Q: The target is a glutaredoxin domain-containing protein from Pentapetalae.

Target sequence: MQTPTPTKVHELVAENTVIVFGQRGCCMCYVMKLLLLGLGVNPAIFGLDDGDVEDVSNELLKISGESSVELPVVFVGGKLFGGLERLMAMHITGELVPILKEAKALWL

Starting nanobody, numbered sequentially along the chain: QVQLQESGGGLVQAGGSLRLSCAASGSIVADYVTTWYRQAPGKQREWVATMNRYGRIIYASSVEGRFTLSRDNAKNTVYLQMNSLKPEDTAVYYCNLSSLSDDYWGQGTQVTVSS

Predicted complex (target, then binder):
């Protein structure tokens, strides 16, 4: 019997140094990808279908400990970093690159 | 044929500690993503902690800071050190080894935390 293994969000977060979760077709995910690529980081992208959003979001909350999550979000080094606004703000302040280096997503 | 054996469960007072072990035969634990799950009576199975093949560990927020996952490759065993135990930690704890093609489970070990 082949039973599909449920999406194991914790494995995706553990296996991918930088991973973006967002609804499939989300343009903000693409912007996040472009920003990270410009820094030399190629993030994993996990696109959610509408039917999976609630279940995956609940699993993400178990990892982060937050009370709610607004997609899209990026995890860096197994920790919730935030959404596009946070990503851009931390890039502008110069704080993003050190975080990516500490997580070993960059090797400069 | 991969076999996983959990051990180390038992009855403990709140605030106490236990160390769970998951020993494997027929495969090498370091080649797999290792996950502990738990299931309390009448509840769905809950993720506790995961270690990837390179040693990156993530914890469920409910246990972070209290539980520590580790691996002893010489003994082919994964450990879950559980400190500051609470009654809500009461559950059967299961060890899982996972890869793209494989998904192995142990039989579980009971942990009971009394108040």
């Amino acid at each position: 019997m082949q039973t599909p293994t449920p999406t194991k969000v914790h494995e995706l977060v553990a296996e991918n140094t930088v991973i973006v979760f967002g609804q499939r077709g989300c343009c903000m995910c693409y912007v996040m990808k472009l920003l990270l690529l410009g820094l030399g980081v190629n993030p994993a992208i996990f696109g959610l279908d509408d039917g999976d959003v609630e279940d995956v979001s609940n699993e993400l909350l178990k990892i982060s400990g937050e009370s709610s999550v607004e997609l899209p979000v990026v995890f860096v080094g197994g920790k919730l970093f935030g959404g596009l606004e946070r990503l851009m703000a931390m890039h502008i302040t110069g704080e993003l690159v050190p975080i990516l280096k500490e997580a070993k997503a960059l090797w400069l | 044929q991969v076999q996983l054996q959990e051990s180390g469960g038992g009855l403990v007072q709140a605030g106490g500690s236990l160390r769970l072990s998951c020993a494997a035969s027929g495969s090498i634990v370091a080649d797999y993503v290792t996950t502990w799950y738990r299931q309390a009576p009448g509840k769905q199975r809950e993720w506790v902690a995961t270690m990837n093949r390179y040693g990156r560990i993530i914890y469920a927020s409910s246990v972070e800071g209290r539980f520590t996952l580790s691996r002893d490759n010489a003994k082919n065993t994964v450990y879950l050190q559980m400190n500051s135990l609470k009654p809500e930690d009461t559950a059967v704890y299961y060890c899982n080894l996972s890869s793209l093609s494989d998904d192995y489970w142990g039989q579980g070990t009971q942990v009971t935390v009394s108040s």

A: All structures and outcomes here are computed predictions, and none has been tested experimentally.

Q: What does T35→L/N52→F do to the nanobody?

A: It is predicted to bind much more weakly. In CDR2, N52 rests on the target's A14 and hydrogen-bonds to its backbone, while T35 in CDR1 only grazes target H10 and E11. The mutant has no reliable placement. Added bulk may crowd the target helix, but either replacement could be responsible.

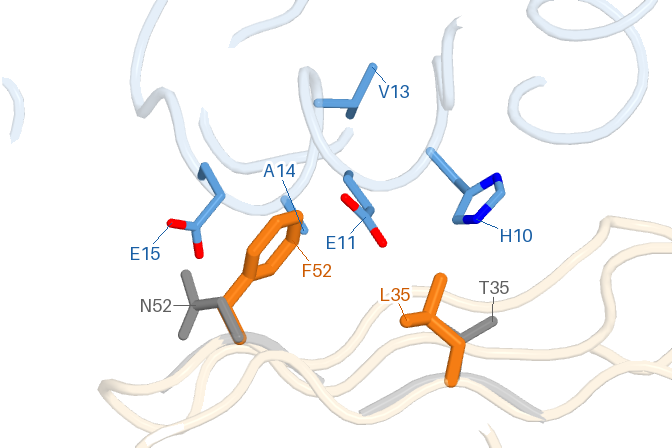
T35→L/N52→F overlaid on the starting pose near target H10, E11, A14 and E15, with old side chains gray, new ones orange and target residues blue. Each close-up shows one of several predicted models, with close polar atoms joined by dashes; only those that persist from model to model count as bonds in the text.

Q: How does V33→Y/I57→V fare?

A: Predicted affinity is lower. Like the valine, Y33 in CDR1 lies against target E11 and E15, and it adds a hydrogen bond to E15. Position 57 in CDR2 makes no lasting contact either way. However, the binder's R56 loses its packing on target A14, and its I58 leaves target G78, suggesting that a shift in CDR2 outweighs the new bond.

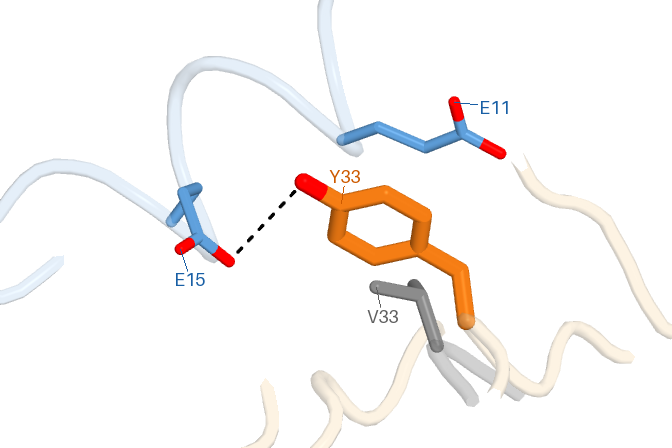
V33→Y beside target E11 and E15.

Q: What about N52→K alone?

A: This is predicted to diminish binding sharply. Lysine might seem suited to the target's acidic E15, but the complex no longer settles into a dependable arrangement. The long side chain probably cannot fit where asparagine sits against target A14.

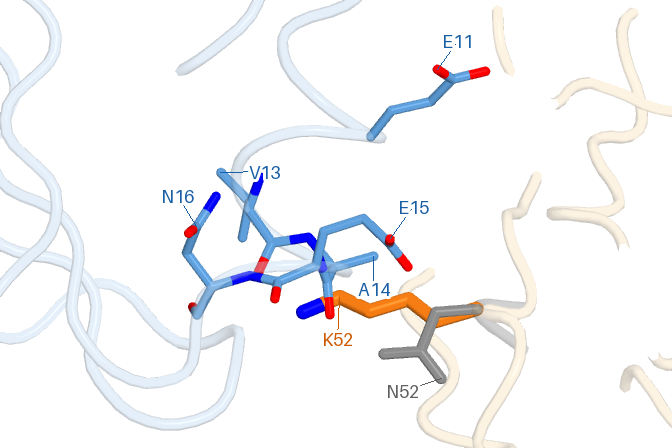
N52→K overlaid on the starting pose near target E11, A14 and E15.

Q: And V33→N/N52→F?

A: The mutant is expected to be a far weaker binder. It swaps the valine lying against target E11 and E15 for a polar residue and again puts a ring beside target A14. Its position on the target is uncertain. Both mutants carrying F52 fare badly, which casts suspicion on the ring without isolating it.

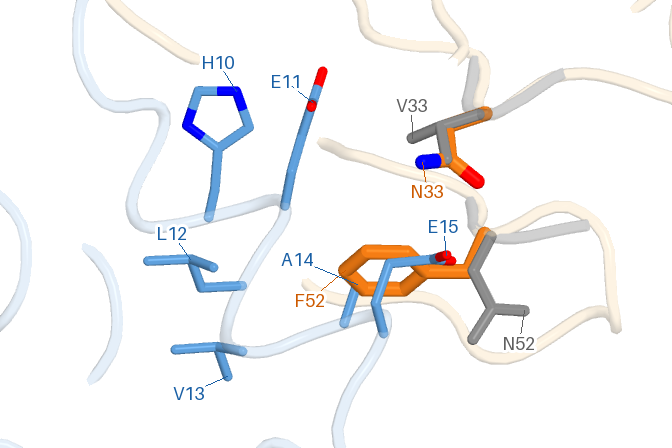
V33→N/N52→F overlaid on the starting pose along target H10 to E15.

Q: What happens in CDR3 with N96→T/D103→T?

A: The pair is predicted to be neutral, so the starting design stays. N96 only brushes target K8 and E11, while D103 forms a salt bridge with K8. Neither threonine keeps a lasting contact. The bridge seems dispensable, as charge pairs exposed to water often are.

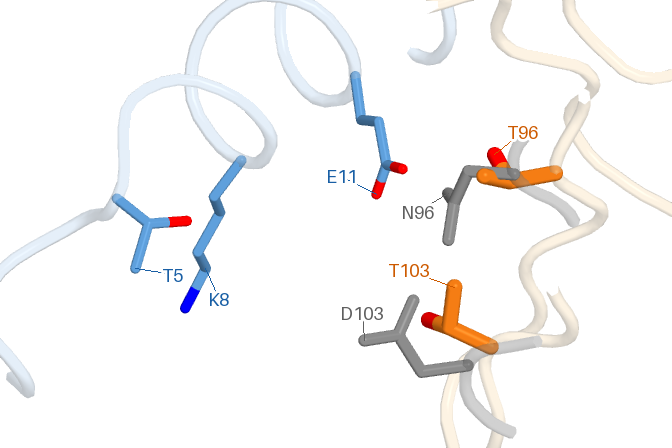
N96→T/D103→T near target T5, K8 and E11.

Q: What is the effect of Y54→D?

A: It is predicted to be strongly deleterious. Y54 in CDR2 has no persistent target contact, so no lost interaction explains why the mutant lacks a credible docking position. Aspartate might disturb the loop or bring negative charge too near the target's E15.

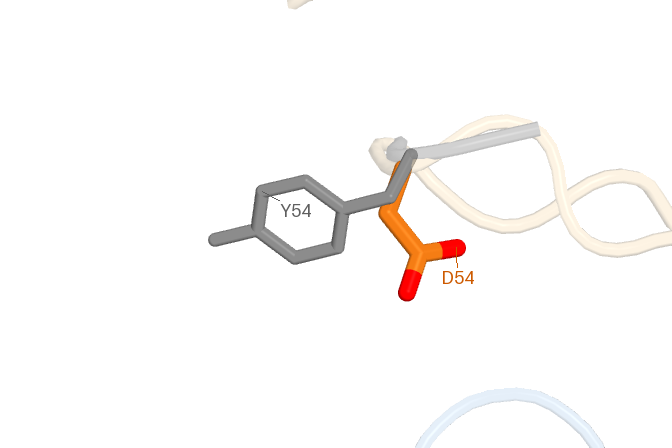
Y54→D overlaid on the starting pose, with no target residue close enough to draw.

Q: How about L100→K?

A: This mutant is predicted to bind more tightly and becomes the best design so far. Neither leucine nor lysine at this CDR3 position holds a contact with the target, so the contacts leave the gain unexplained.

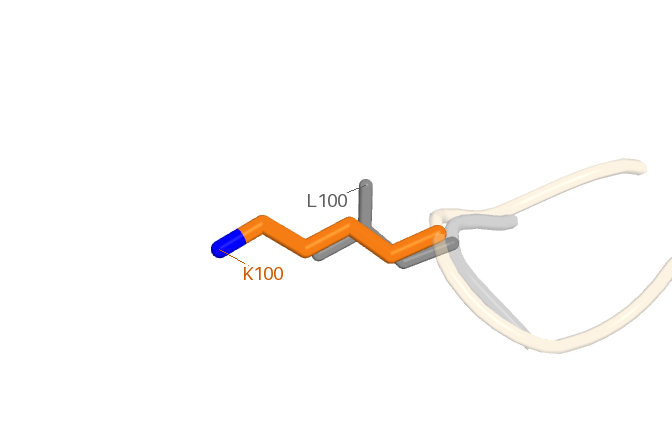
L100→K, with no target residue close enough to draw.

Q: With K100 in place, what does N52→D do?

A: Predicted affinity is much lower, and the binding geometry becomes uncertain. Aspartate is about the size of asparagine, but it cannot donate a hydrogen bond to the backbone of target A14, and it puts a negative charge near target E15. Charge therefore seems to matter here as well as size.

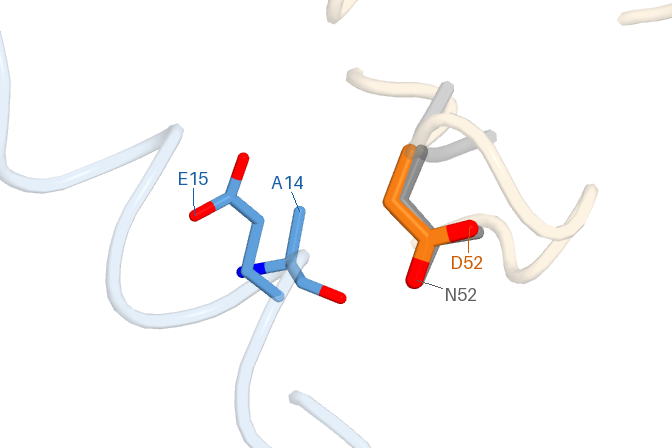
N52→D beside target A14 and E15.

Q: What comes of S98→K/S101→Y?

A: The pair is predicted to boost binding, and both CDR3 replacements are carried forward. S98 hydrogen-bonds to target E11; the longer, positive K98 lies along E11, forms a salt bridge with it and reaches the backbone of target P6. Y101 sets its ring against target T3 and P4, where serine had no lasting contact.

The backbones of the binder's S99 and K100 now hydrogen-bond to target T5, although V33 loses its packing on target E11 and D103 its bridge to target K8. Gripping the target's N-terminal stretch plausibly explains the gain, but neither replacement can take sole credit.

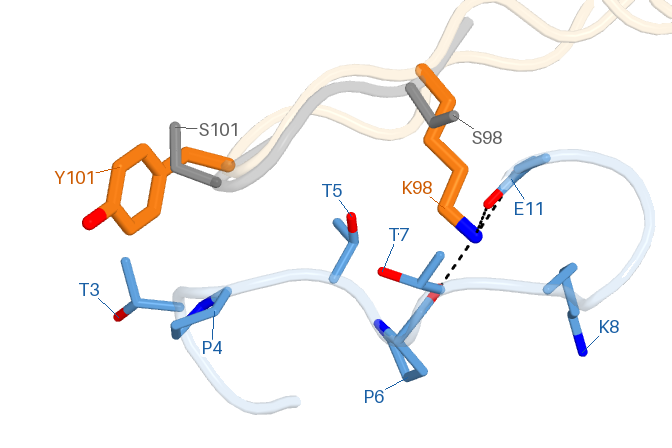
S98→K/S101→Y along target T3 to K8 and E11.

Q: What does Y59→H/D103→F do on that background?

A: It is expected to make a much weaker binder. F103 settles against target T5, which aspartate only skims. In CDR2, Y59 lightly touches target K62 and I63, while histidine keeps only I63. The binder's framework residue E64 also loses its salt bridge with target K79. That edge of the interface may loosen, though the two replacements cannot be separated.

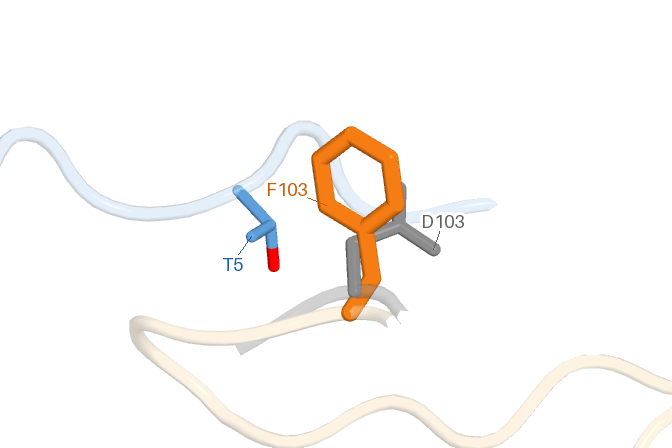
D103→F beside target T5.

Q: And S99→D?

A: Predicted affinity is essentially unchanged, so serine stays. This CDR3 position hydrogen-bonds to target T5 through its backbone, which aspartate does equally well.

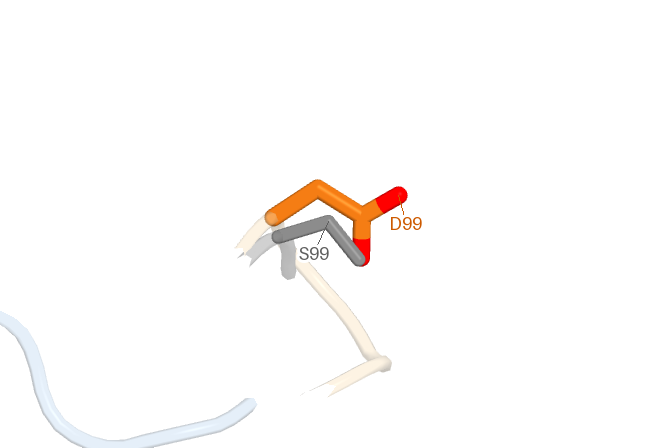
S99→D, with no target residue close enough to draw.

Q: What about N52→A/S99→D?

A: This is expected to be a stronger binder and becomes the best design so far. A52 gives up the hydrogen bond to target A14 but still nestles against A14 and E15, and its neighbor R53 gains a backbone hydrogen bond to target E15. D99 keeps its bond to target T5. Since D99 alone is predicted to be neutral, alanine is the likely cause, perhaps letting CDR2 sit closer to the helix.

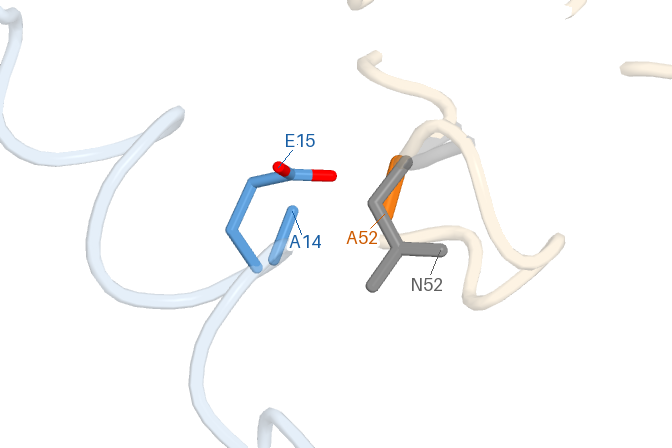
N52→A against target A14 and E15.

Q: How does T50→K/K98→A compare?

A: It is predicted to bind far more weakly, with no trustworthy bound arrangement. T50 in CDR2 fits against target H10 and A14, where lysine may be too long. Alanine at 98 cannot reproduce lysine's bonds to target E11 and P6. Either replacement could account for the drop.

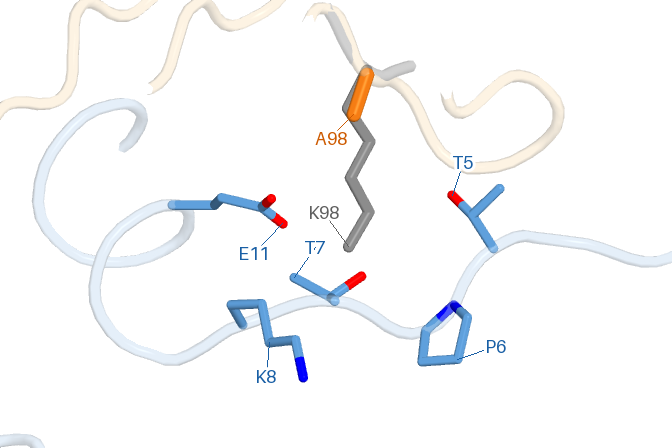
K98→A overlaid on the earlier pose near target T5 to K8 and E11.

Q: What if D99→S restores the serine?

A: The reversal is predicted to be neutral, and D99 is retained. The backbone bond to target T5 persists with either side chain. This supports A52 as the source of the earlier gain.

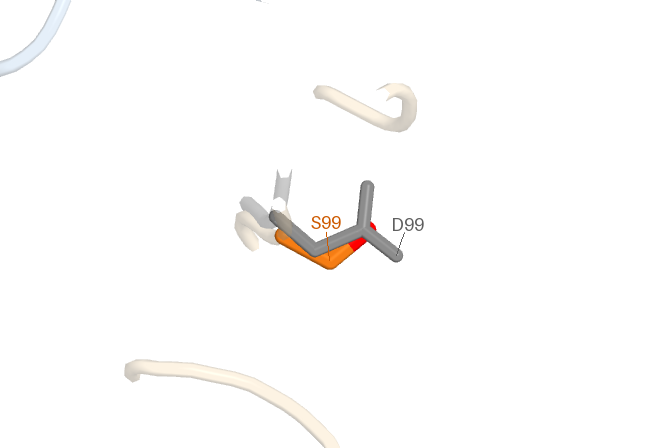
D99→S, with no target residue close enough to draw.

Q: What does R53→Q/D102→N do?

A: It is predicted to diminish binding. R53 in CDR2 holds target E15 through a salt bridge and a backbone hydrogen bond, and the uncharged glutamine keeps neither. Position 102 in CDR3 only grazes target T5 before and after, so losing arginine is the likelier cause.

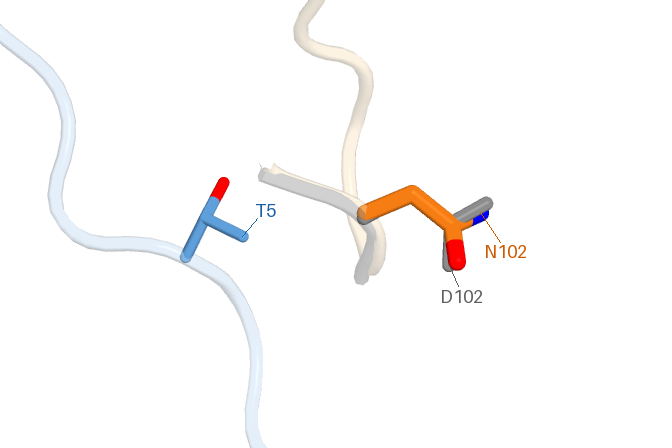
D102→N near target T5.

Q: And D103→T by itself?

A: Predicted affinity stays about level, and the replacement is not kept. D103 no longer bridges to target K8 in the best design so far, and both side chains merely brush target T5, so there seems little to lose.

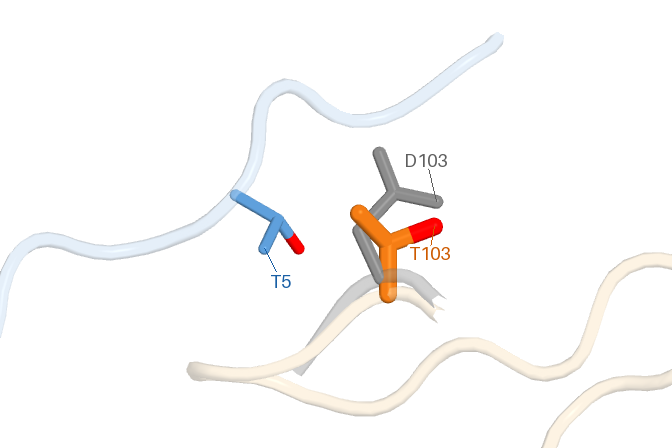
D103→T near target T5.

Q: What is the result of I58→G/K100→L?

A: The mutant is expected to be a far weaker binder, and its placement is unresolved. I58 in CDR2 fills the space among target H10, V13, A14 and G78, which glycine would leave empty. K100 bonds to target T5 through its backbone, as leucine could in principle, but the reversal undoes an earlier predicted gain. Both may contribute.

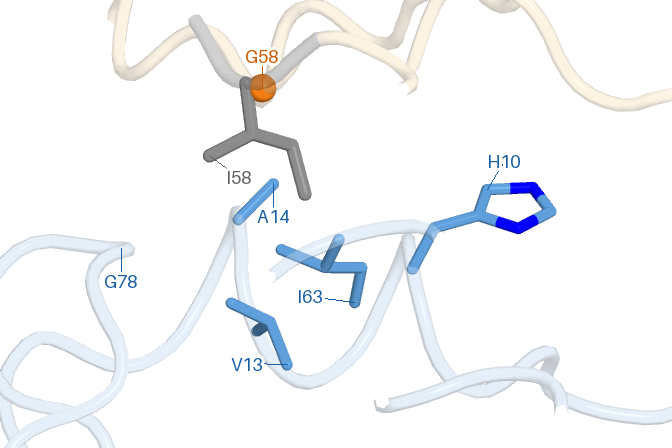
I58→G overlaid on the earlier pose near target H10, V13, A14, I63 and G78.

Q: How does T50→Y/Y54→K turn out?

A: Predicted affinity falls steeply. Y50 keeps threonine's contacts with target H10 and A14, extends to E11 and hydrogen-bonds to E15, and the binder's A60 now meets target K62. But framework Y37 loses its hydrogen bond and packing with target H10, and V33 loses target E15. K54 also drops tyrosine's faint touch on E15. The large ring at 50 probably displaces its neighbors, though K54 may share the blame.

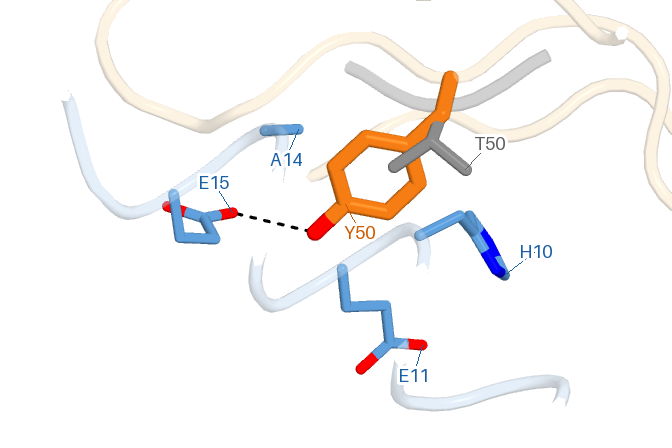
T50→Y among target H10, E11, A14 and E15.

Q: What about V33→N/A52→H?

A: The pair is predicted to be strongly deleterious. H52 still lies against target A14 and E15, but N33 loses valine's packing on E15 and only skims E11. The binder's R53 loses its hold on target E15, and framework W47 slips off target K62. Histidine may prop CDR2 away from the helix, although its effect is not isolated.

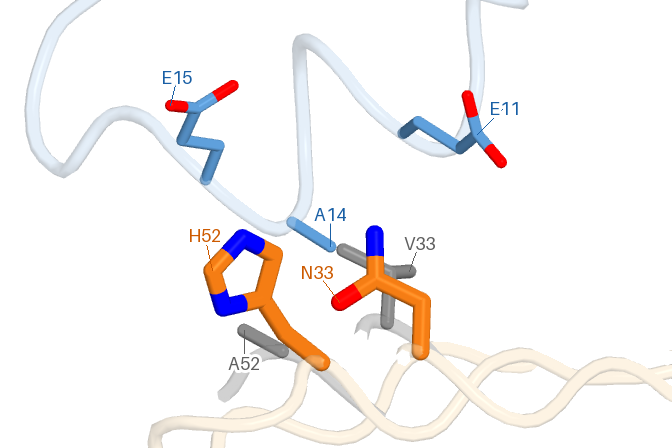
V33→N/A52→H near target E11, A14 and E15.

Q: Which design is best overall?

A: The one carrying N52→A/S98→K/S99→D/L100→K/S101→Y. It is predicted to bind much more tightly than the starting nanobody, with a confidently modelled interface.

Final sequence: QVQLQESGGGLVQAGGSLRLSCAASGSIVADYVTTWYRQAPGKQREWVATMARYGRIIYASSVEGRFTLSRDNAKNTVYLQMNSLKPEDTAVYYCNLKDKYDDYWGQGTQVTVSS

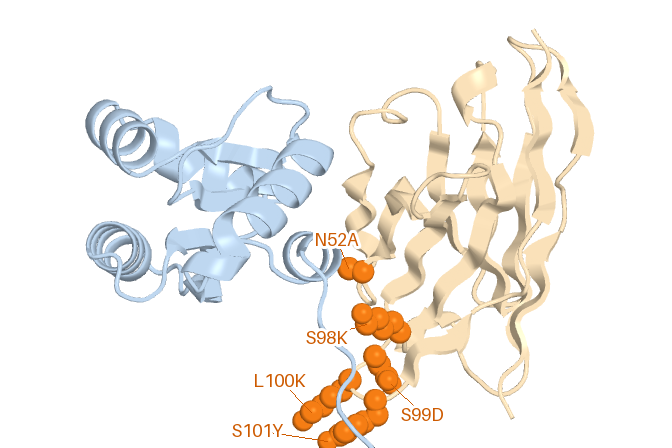
The final complex, with the target pale blue, the binder pale orange and side chains that differ from the start as orange spheres.

Q: What does this target want from a binder?

A: The predictions favor a close fit to the target helix spanning H10 to E15. The binder's aromatic Y37 and W47, compact T50 and hydrophobic I58 surround target H10, while V33 rests on E15. Position 52 does best with small, uncharged alanine. Positive side chains suit the helix's acids, with the binder's K98 meeting target E11 and R53 meeting E15. At the edges, binder R56 bonds to target A14 and T17, S61 to the backbone of K62, and E64 to K79.

The predictions also favor CDR3 lying along the target's N-terminus, with the backbone of 99 and 100 bonded to target T5 and the Y101 ring against target Q2, T3 and P4. Lysine is preferred to leucine at 100, while 99 accepts serine or aspartate and 103 aspartate or threonine.

They disfavor charge at 52, aspartate at 54 and, judging from combined replacements, bulk at 33, 50 or 52 and the loss of R53 or I58. A new contact appears to be worth little if it dislodges the existing ones around the helix.